Antibody Fv variants against ribosomal protein uS9

The target is uS9, a protein of the small ribosomal subunit, from Amoebophilus asiaticus. The site comprises its N-terminal residues, the adjoining beta strands and a neighboring helical patch.

Target sequence: MEIINAVGRRKTSIARIYLSNGKGDISINKTSLEKYFPSEAIITLVKQPLQQIEAIDQYDIKINVKGGGFKGQAEAVRLGIARALCEVNPSFRPSLKKEGFLTRDSRMVERKKYGHKKARKSFQFSKR

Starting Fv: VH: QVQLVQSGAEVKKPGSSVKVSCKASGGSFDEDLISWVRQAPGQGLEYLGEVAPGVDMANYNKKFKGRVTITADKSTSTAYMELSSLRSEDTAVYYCARGKIIFDYGKDSDLYWGQGTMVTVSS VL: DVVMTQSPLSLPVTLGQPASISCRSSQSVVSYPGINKLNWFQQRPGQSPRRLIYKASNRASGVPDRFSGSGSGTDFTLKISRVEAEDVGVYYCMQNLGLSATFGQGTKLEIK

This is the structural model for those sequences.
């Protein structure tokens, strides 16, 4: 099975990602990325994992997303794309993890309290 | 019963094209992944590419990029493999295989195979 | 491309005896989180291929338990604990890491 499929979730948003070799075409719910999302900032957020590994023009990605608002959907899509990229090449994972693209809420990557044990494991990815 | 039935044997001249069909029966076509593999006489297996009909997405072996086109028609539950600019080296049995796209981690689908289609390329 | 190398290429076996086929990849076929993208196929004479093993060690549906797969990273083994007459055929390993798929050259199993 050589078409890569992955799932990203954020709040009530669920994104199913399909990825193949290609030329950088990205579609969401049968329309282009640029037409689906209302702002350039959200579009840029979705592209961050591809930009991080310098592969913006190497893969075609089709996305089915539902639930939530545009920001939650964009974050679900970003997580799903990052997961798909790790399936394409496992060596991408350290860079994508360091930038917080492999967590449902990147703001929770830095969790330290002086004098306390590490917080509970609530932000770990589901093992798959 | 899940079955894949392929089109019949073909004899082609060098430089022409061939289009092999693979009709799926039973189950849902929307979650299928249809792969194509060939086997030259007396030789091993070689992956050509695949199609996910539900999302209209295909992936190709880079060796064949530019000569292979893989498509699907959801209305007839049929996948197609077209190979252009045929050479004598393309003489082979062409197989399709059916699996399912599965998002559950740790699972994989069963594979079901067509009967094979002999394509002979000769002058 | 990931090159898959099998040995032996020809494997005569006495009925009831074990058989073992080796497959080596030119680079790791491990995906996240540690999944070996390695498959074993059987092709009986005159038949279509059949998948025996996926993810290095999982038997496909309907495959007898005398077939087992093992290994990780770059070195993989298919074992048949007790060869039966119906096991005659050619066995292929195949990697499917990422967006690629490549087969080994095949191992012909014969009853001697």
């Amino acid at each position: 099975m050589e078409i890569i499929n992955a799932v990203g979730r954020r709040k009530t948003s669920i994104a199913r990602i399909y990825l193949s070799n290609g030329k950088g075409d990205i579609s969401i719910n049968k329309t282009s990325l640029e037409k689906y999302f209302p702002s350039e900032a959200i579009i840029t957020l979705v592209k961050q994992p591809l930009q991080q590994i310098e592969a913006i023009d190497q893969y075609d990605i089709k996305i089915n997303v539902k639930g939530g608002g545009f920001k939650g959907q964009a974050e679900a899509v970003r997580l799903g794309i990052a997961r798909a990229l790790c399936e394409v090449n496992p060596s991408f994972r350290p860079s994508l993890k360091k930038e917080g693209f492999l967590t449902r809420d990147s703001r929770m990557v830095e969790r330290k309290k002086y004098g306390h044990k590490k917080a509970r494991k609530s932000f770990q990815f589901s093992k798959r | 019963q899940v079955q894949l039935v392929q089109s019949g044997a073909e004899v082609k001249k060098p430089g022409s094209s061939v289009k092999v069909s693979c009709k799926a029966s039973g189950g849902s076509f929307d979650e299928d992944l249809i792969s194509w593999v060939r086997q030259a006489p007396g030789q091993g297996l070689e992956y050509l590419g695949e199609v996910a009909p539900g999302v209209d997405m295909a992936n190709y072996n880079k060796k064949f990029k530019g000569r292979v086109t893989i498509t699907a028609d959801k209305s007839t539950s049929t996948a197609y493999m077209e190979l252009s600019s045929l050479r004598s080296e393309d003489t082979a049995v062409y197989y399709c295989a059916r699996g399912k796209i599965i998002f559950d981690y740790g699972k994989d689908s069963d594979l079901y195979w067509g009967q094979g289609t002999m394509v002979t390329v000769s002058s | 491309d990931v090159v898959m190398t099998q040995s032996p290429l020809s494997l005569p076996v006495t009925l009831g005896q074990p058989a073992s086929i080796s497959c080596r990849s030119s680079q790791s076929v491990v995906s996240y989180p540690g999944i070996n993208k390695l498959n074993w196929f059987q092709q009986r004479p005159g038949q279509s291929p059949r998948r025996l093993i996926y993810k290095a060690s999982n038997r496909a549906s309907g495959v007898p338990d005398r077939f087992s797969g093992s290994g990780s990273g770059t070195d993989f083994t298919l074992k048949i604990s007790r060869v039966e007459a119906e096991d005659v055929g050619v066995y292929y390993c195949m990697q499917n890491l990422g967006l690629s798929a490549t087969f080994g050259q095949g191992t012909k199993l014969e009853i001697k």

All structures are computed, as is every judgment of whether a change strengthens, weakens or maintains binding; nothing is measured. Numbering runs sequentially along each chain, not by an antibody scheme. Binder residues carry VH or VL, and unprefixed residues belong to the target. Each step modifies, and is compared with, the working design, meaning the best so far.

1. Predicted binding with VL V30->G/N96->W/G98->S/A101->L worsens sharply. Beforehand, VL A101 rests against E2, while the other three only graze the N-terminus or the helical patch. The variant has no reliable pose. Added bulk in CDR-L3 may crowd the interface, but no single change can be blamed.

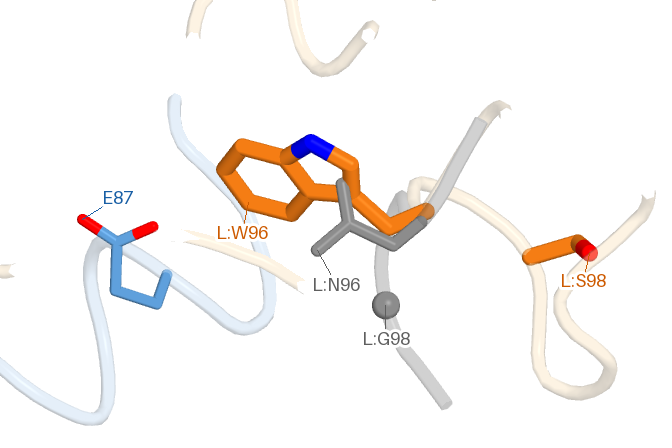
VL G98->S/N96->W near E87, with the old binder overlaid on the new pose; old side chains are gray, new ones orange and target residues blue. Throughout, dashed lines are the polar contacts of just the one model drawn; a bond that most other predictions lack is treated as absent in the text.

2. VL L99->V is evaluated, and the computed call is strongly unfavorable. This CDR-L3 leucine nestles among I4, L19, S20, N21, Y59 and V88, a largely hydrophobic patch where strands meet helix. With valine, the Fv cannot be placed with confidence. The shorter, beta-branched side chain probably fails to fill the patch.

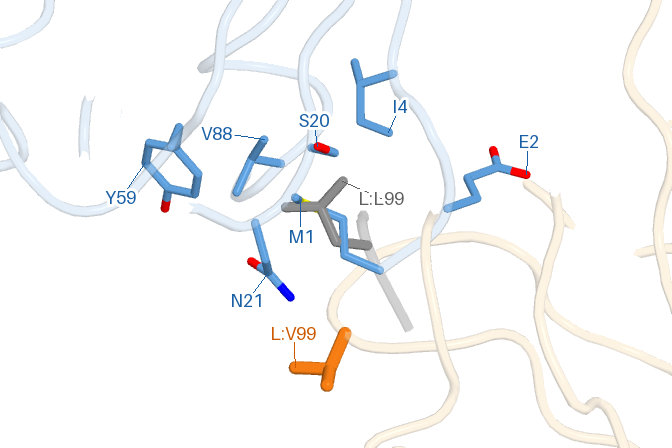
VL L99->V with I4, S20, N21, Y59 and V88.

3. The predicted outcome for VL N96->M, relative to the working design, is a wash. Asparagine skims M1 and E2, whereas methionine settles against M1. Elsewhere, VL K37 gains a salt bridge to E87, but VL L97 leaves P90. Such shifts may cancel, and the starting Fv remains the working design.

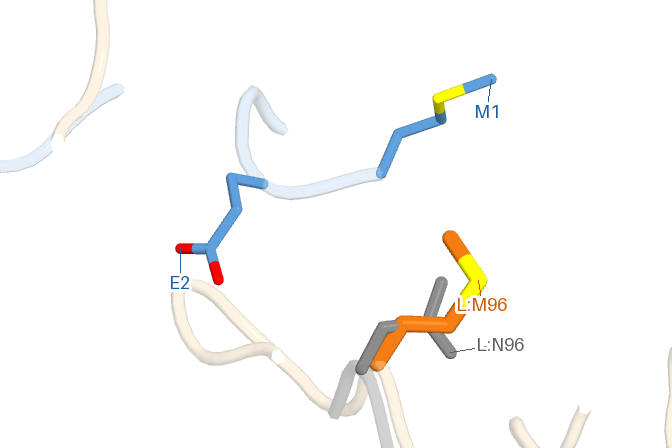
VL N96->M beside M1 and E2.

4. In the models, VH E50->M/M57->L/Y105->D with VL L97->H appears to compromise binding. Methionine at VH 50 removes a negative charge close to E2, but gives up glutamate's hydrogen bonds to the E2 and I3 backbone. Leucine at VH 57 stays on the strands, losing S20 and I61 while gaining D60. VH 105 loses a marginal contact, and VL 97 still meets P90. The CDR-H2 losses are a plausible cause, though not isolated.

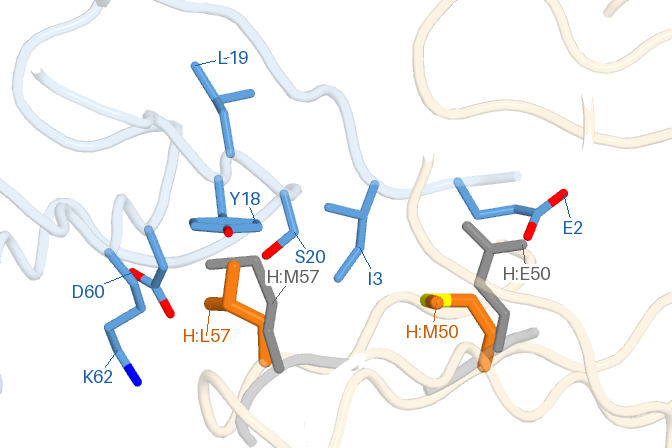
VH E50->M/M57->L with E2, I3, Y18, L19, S20, D60 and K62.

5. For VH E50->F/I101->W/Y105->E with VL A101->R, the computed verdict is highly detrimental. The Fv adopts a different pose. VH 50 and VL 101 leave the N-terminus for E40, where the arginine forms a salt bridge. VH 101 moves from N5 and Y18 to A41, and VH 105 meets P38 and F70. The larger side chains may collectively be too much for the original site.

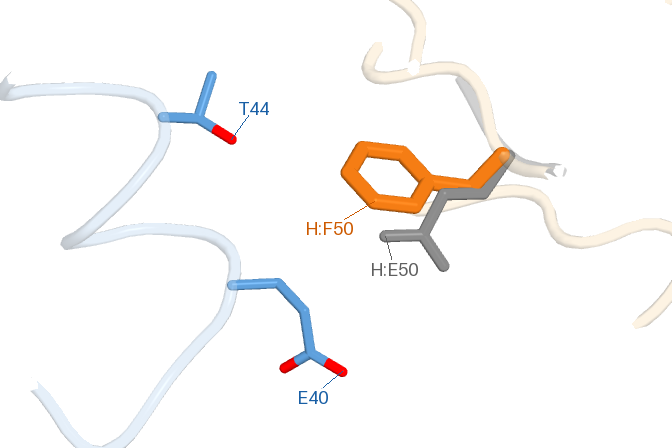
VH E50->F near E40 and T44, with the old binder overlaid on the new pose.

6. VH G99->S with VL A60->D: predicted binding holds steady. Neither position keeps a stable contact with the target, before or after. Other contacts shift, with VH Y105 reaching E87 and VH I102 losing its backbone hydrogen bond to N5. The variant is not carried forward.

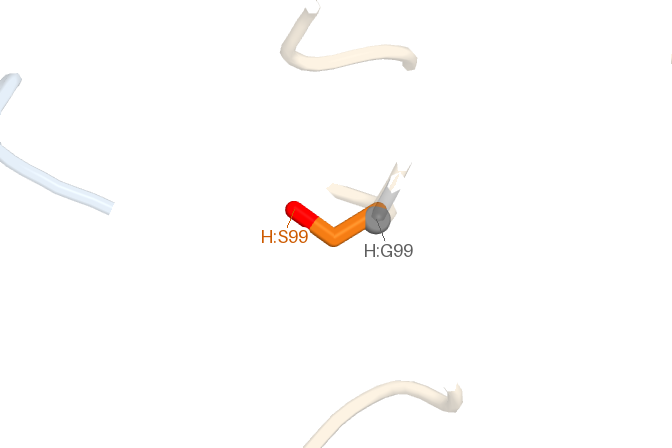
VH G99->S, with no target residue near enough to draw.

7. Modelled binding with VH N59->Q/I101->M and VL S100->Y/A101->K worsens. Glutamine retains asparagine's contacts with S20 and N21 and extends to M1, E2 and I3. Methionine still meets N5 and Y18, lysine still meets E2, and tyrosine lies against M1. However, VH Y47 slips off E2, VH E50 leaves M1, and VH I102 loses its bond to N5. The new contacts may come at the expense of existing ones.

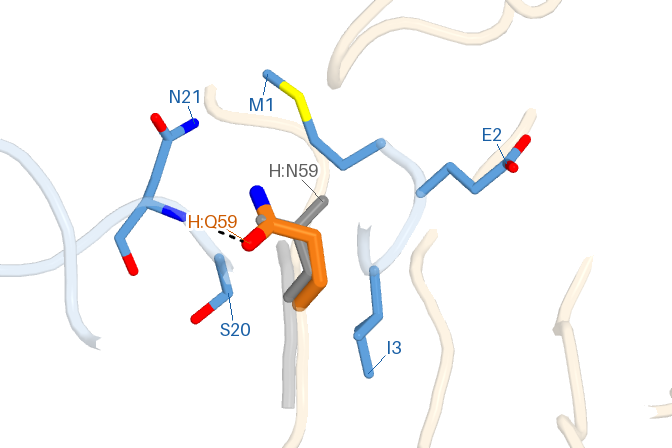
VH N59->Q with M1, E2, I3, S20 and N21.

8. VH I101->L/F103->D is assessed, and the prediction is strongly unfavorable. In the working design, VH I101 leans on N5 and Y18, while VH F103 covers N5, A6, V7, R16 and Y18. No dependable pose emerges for the variant. Replacing a broad ring with a small carboxylate probably sacrifices packing, even with R16 nearby, although the leucine may contribute.

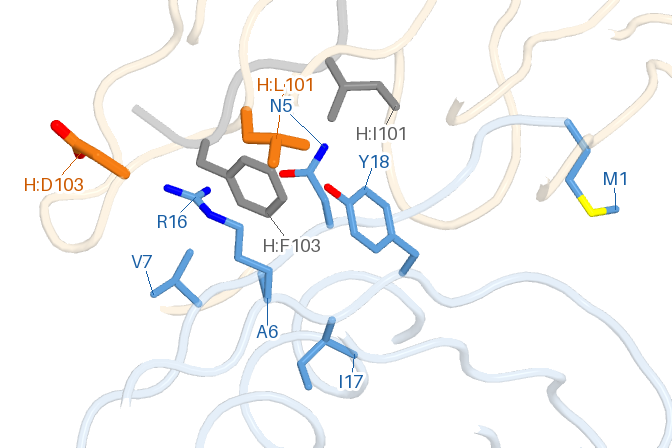
VH I101->L/F103->D with N5, A6, V7, R16 and Y18.

9. The computed outcome for VH I102->V, against the working design, is a gain. Isoleucine makes a backbone hydrogen bond to N5, whereas valine, one carbon smaller, only brushes that residue. The contacts do not explain the improvement. VH V102 enters the working design.

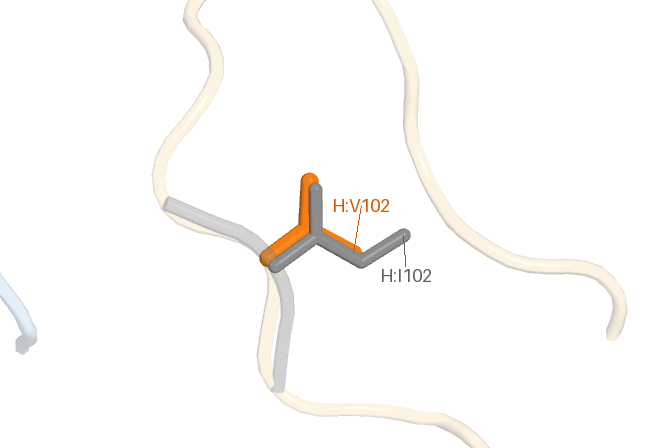
VH I102->V, with no target residue within drawing range.

10. By prediction, VH G99->S with VL P33->R appears to boost binding. VH 99 still has no steady contact. VL 33, previously unengaged, now lightly touches E87, and neighboring VL Y32 gains packing against C86, E87 and P90. Charge attraction or the removal of proline may help CDR-L1 settle onto the helical patch, but neither change is tested alone. Both are kept.

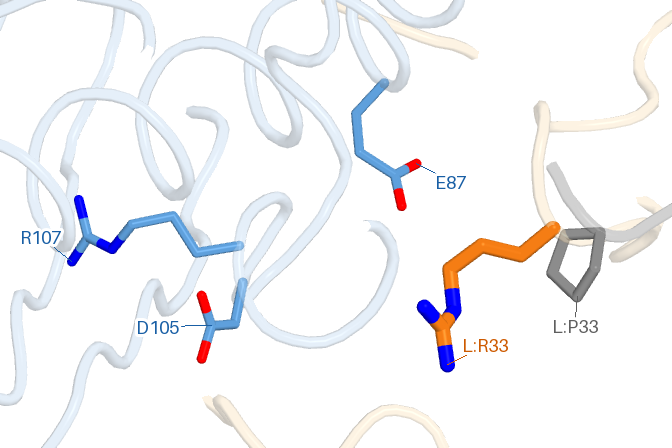
VL P33->R with target E87, D105 and R107.

11. For VH S28->N/L33->K/D108->H with VL S100->T, the modelled verdict is slightly beneficial. VH 33 trades packing against I3 for glancing contact with E2 and I3, where lysine's charge may suit the acidic E2. VL 100 now grazes M1 as well as E2, while VH 28 and VH 108 remain unengaged. VH N61 reaches M1, and the VH V102 backbone bonds to N5. The small gain cannot be assigned to one change, and all four carry forward.

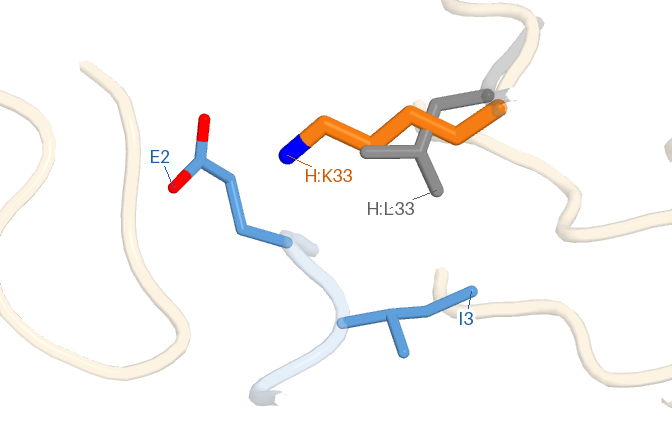
VH L33->K beside E2 and I3.

12. VL T100->W: predicted binding deteriorates versus the working design. Threonine only skims M1 and E2, whereas tryptophan presses against M1. Meanwhile VH N61 loses M1, and the VH N59 hydrogen bond to N21 shifts to that residue's backbone. The large ring may disturb how the N-terminus sits between the chains.

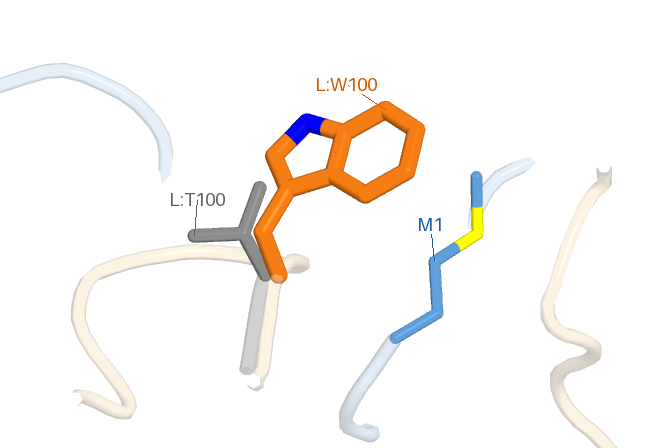
VL T100->W beside M1.

13. Computed binding with VL L99->F holds. Phenylalanine keeps leucine's packing against I4, L19, S20, Y59 and V88 and adds N21. The backbone hydrogen bond with M1 survives, but that with E2 does not. The patch seems to accept a larger hydrophobe without rewarding it, and leucine stays.

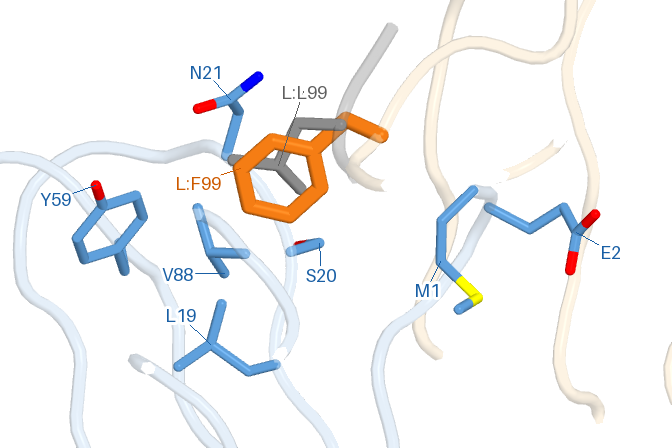
VL L99->F with M1, E2, L19, S20, N21, Y59 and V88.

14. VL L99->I is evaluated, and the modelled call is unfavorable. Isoleucine contacts M1, I4 and V88 but loses L19, S20 and Y59, along with the backbone bond to M1. Since it matches leucine in size, shape is the likely problem: like valine, it branches next to the backbone and seems to reach less far into the patch.

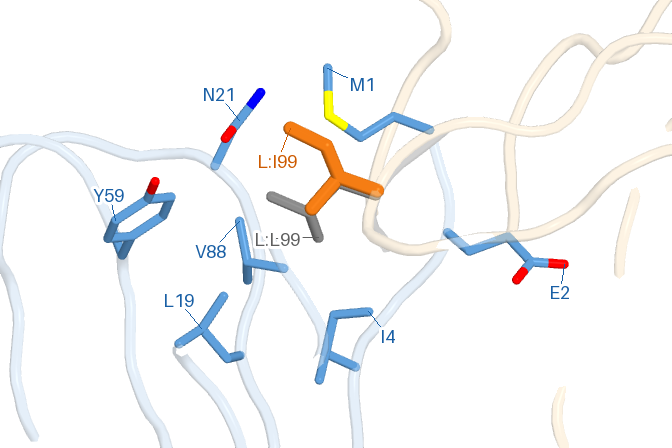
VL L99->I with M1, E2, I4, L19, Y59 and V88.

15. The predicted outcome for VH I101->S, compared with the working design, is a loss. Isoleucine lies against N5 and Y18, while serine holds no lasting contact. VH F103 also comes away from N5. A small polar side chain probably can neither cover the Y18 ring nor support nearby CDR-H3 packing.

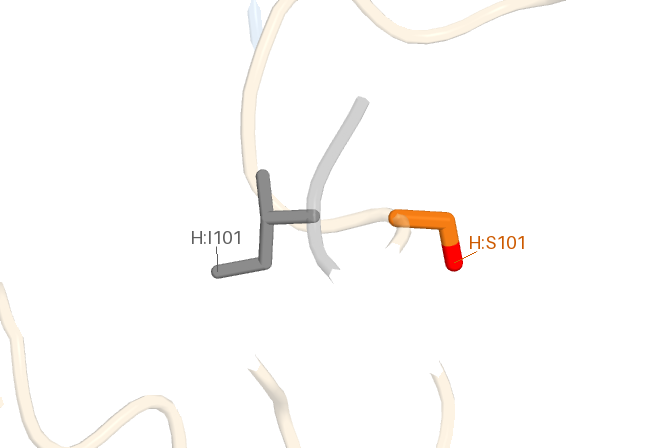
VH I101->S, with the old binder overlaid on the new pose and no target residue near enough to draw.

16. In the models, VH M57->Y appears to compromise binding severely. Methionine spans I3, Y18, L19, S20, D60, I61 and K62. Tyrosine adds a hydrogen bond to the L19 backbone but loses D60, I61 and K62, and VH E50 loses its bond to the I3 backbone. The rigid ring probably cannot lie across the strands as flexible methionine does.

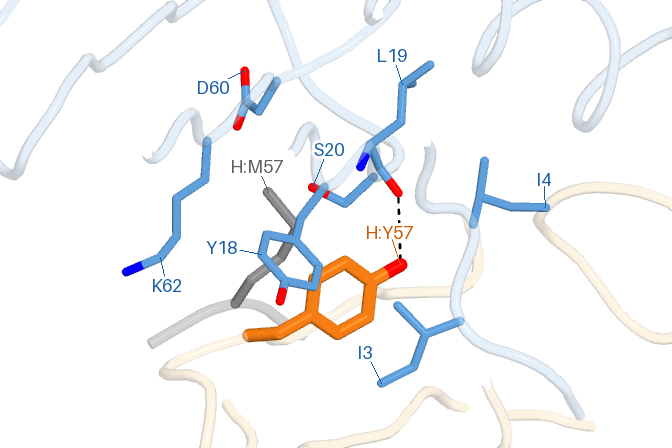
VH M57->Y with I3, Y18, L19, S20, D60 and K62.

The best design in the series is the working design from step 11, carrying VH S28->N/L33->K/G99->S/I102->V/D108->H and VL P33->R/S100->T. It is predicted to bind far better than the start, and its interface is modelled with confidence.

Final Fv: VH: QVQLVQSGAEVKKPGSSVKVSCKASGGNFDEDKISWVRQAPGQGLEYLGEVAPGVDMANYNKKFKGRVTITADKSTSTAYMELSSLRSEDTAVYYCARSKIVFDYGKHSDLYWGQGTMVTVSS VL: DVVMTQSPLSLPVTLGQPASISCRSSQSVVSYRGINKLNWFQQRPGQSPRRLIYKASNRASGVPDRFSGSGSGTDFTLKISRVEAEDVGVYYCMQNLGLTATFGQGTKLEIK

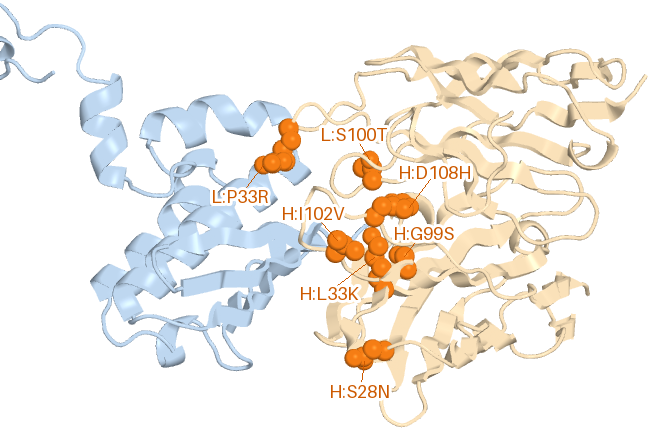
The whole final complex, with the target pale blue, the binder pale orange and side chains that differ from the start as orange spheres.

The predictions favor well-fitted hydrophobic side chains over the target's strands: flexible methionine at VH 57, isoleucine at VH 101 against N5 and Y18, and leucine or phenylalanine at VL 99 among I4, L19, Y59 and V88. They also favor retaining aromatic VH F103 over V7, R16 and Y18, and hydrogen-bonding VH E50 and VH N59 by the N-terminus, although these are only varied alongside other changes.

At the helical patch, the preferred model places aromatic VL Y32 against C86, E87, P90 and R93, with the adjacent VL R33 supported only in combination with VH S99. Valine is favored over isoleucine at VH 102. The predictions argue against beta-branching at VL 99, tyrosine at VH 57, serine at VH 101 and a bulky aromatic at VL 100.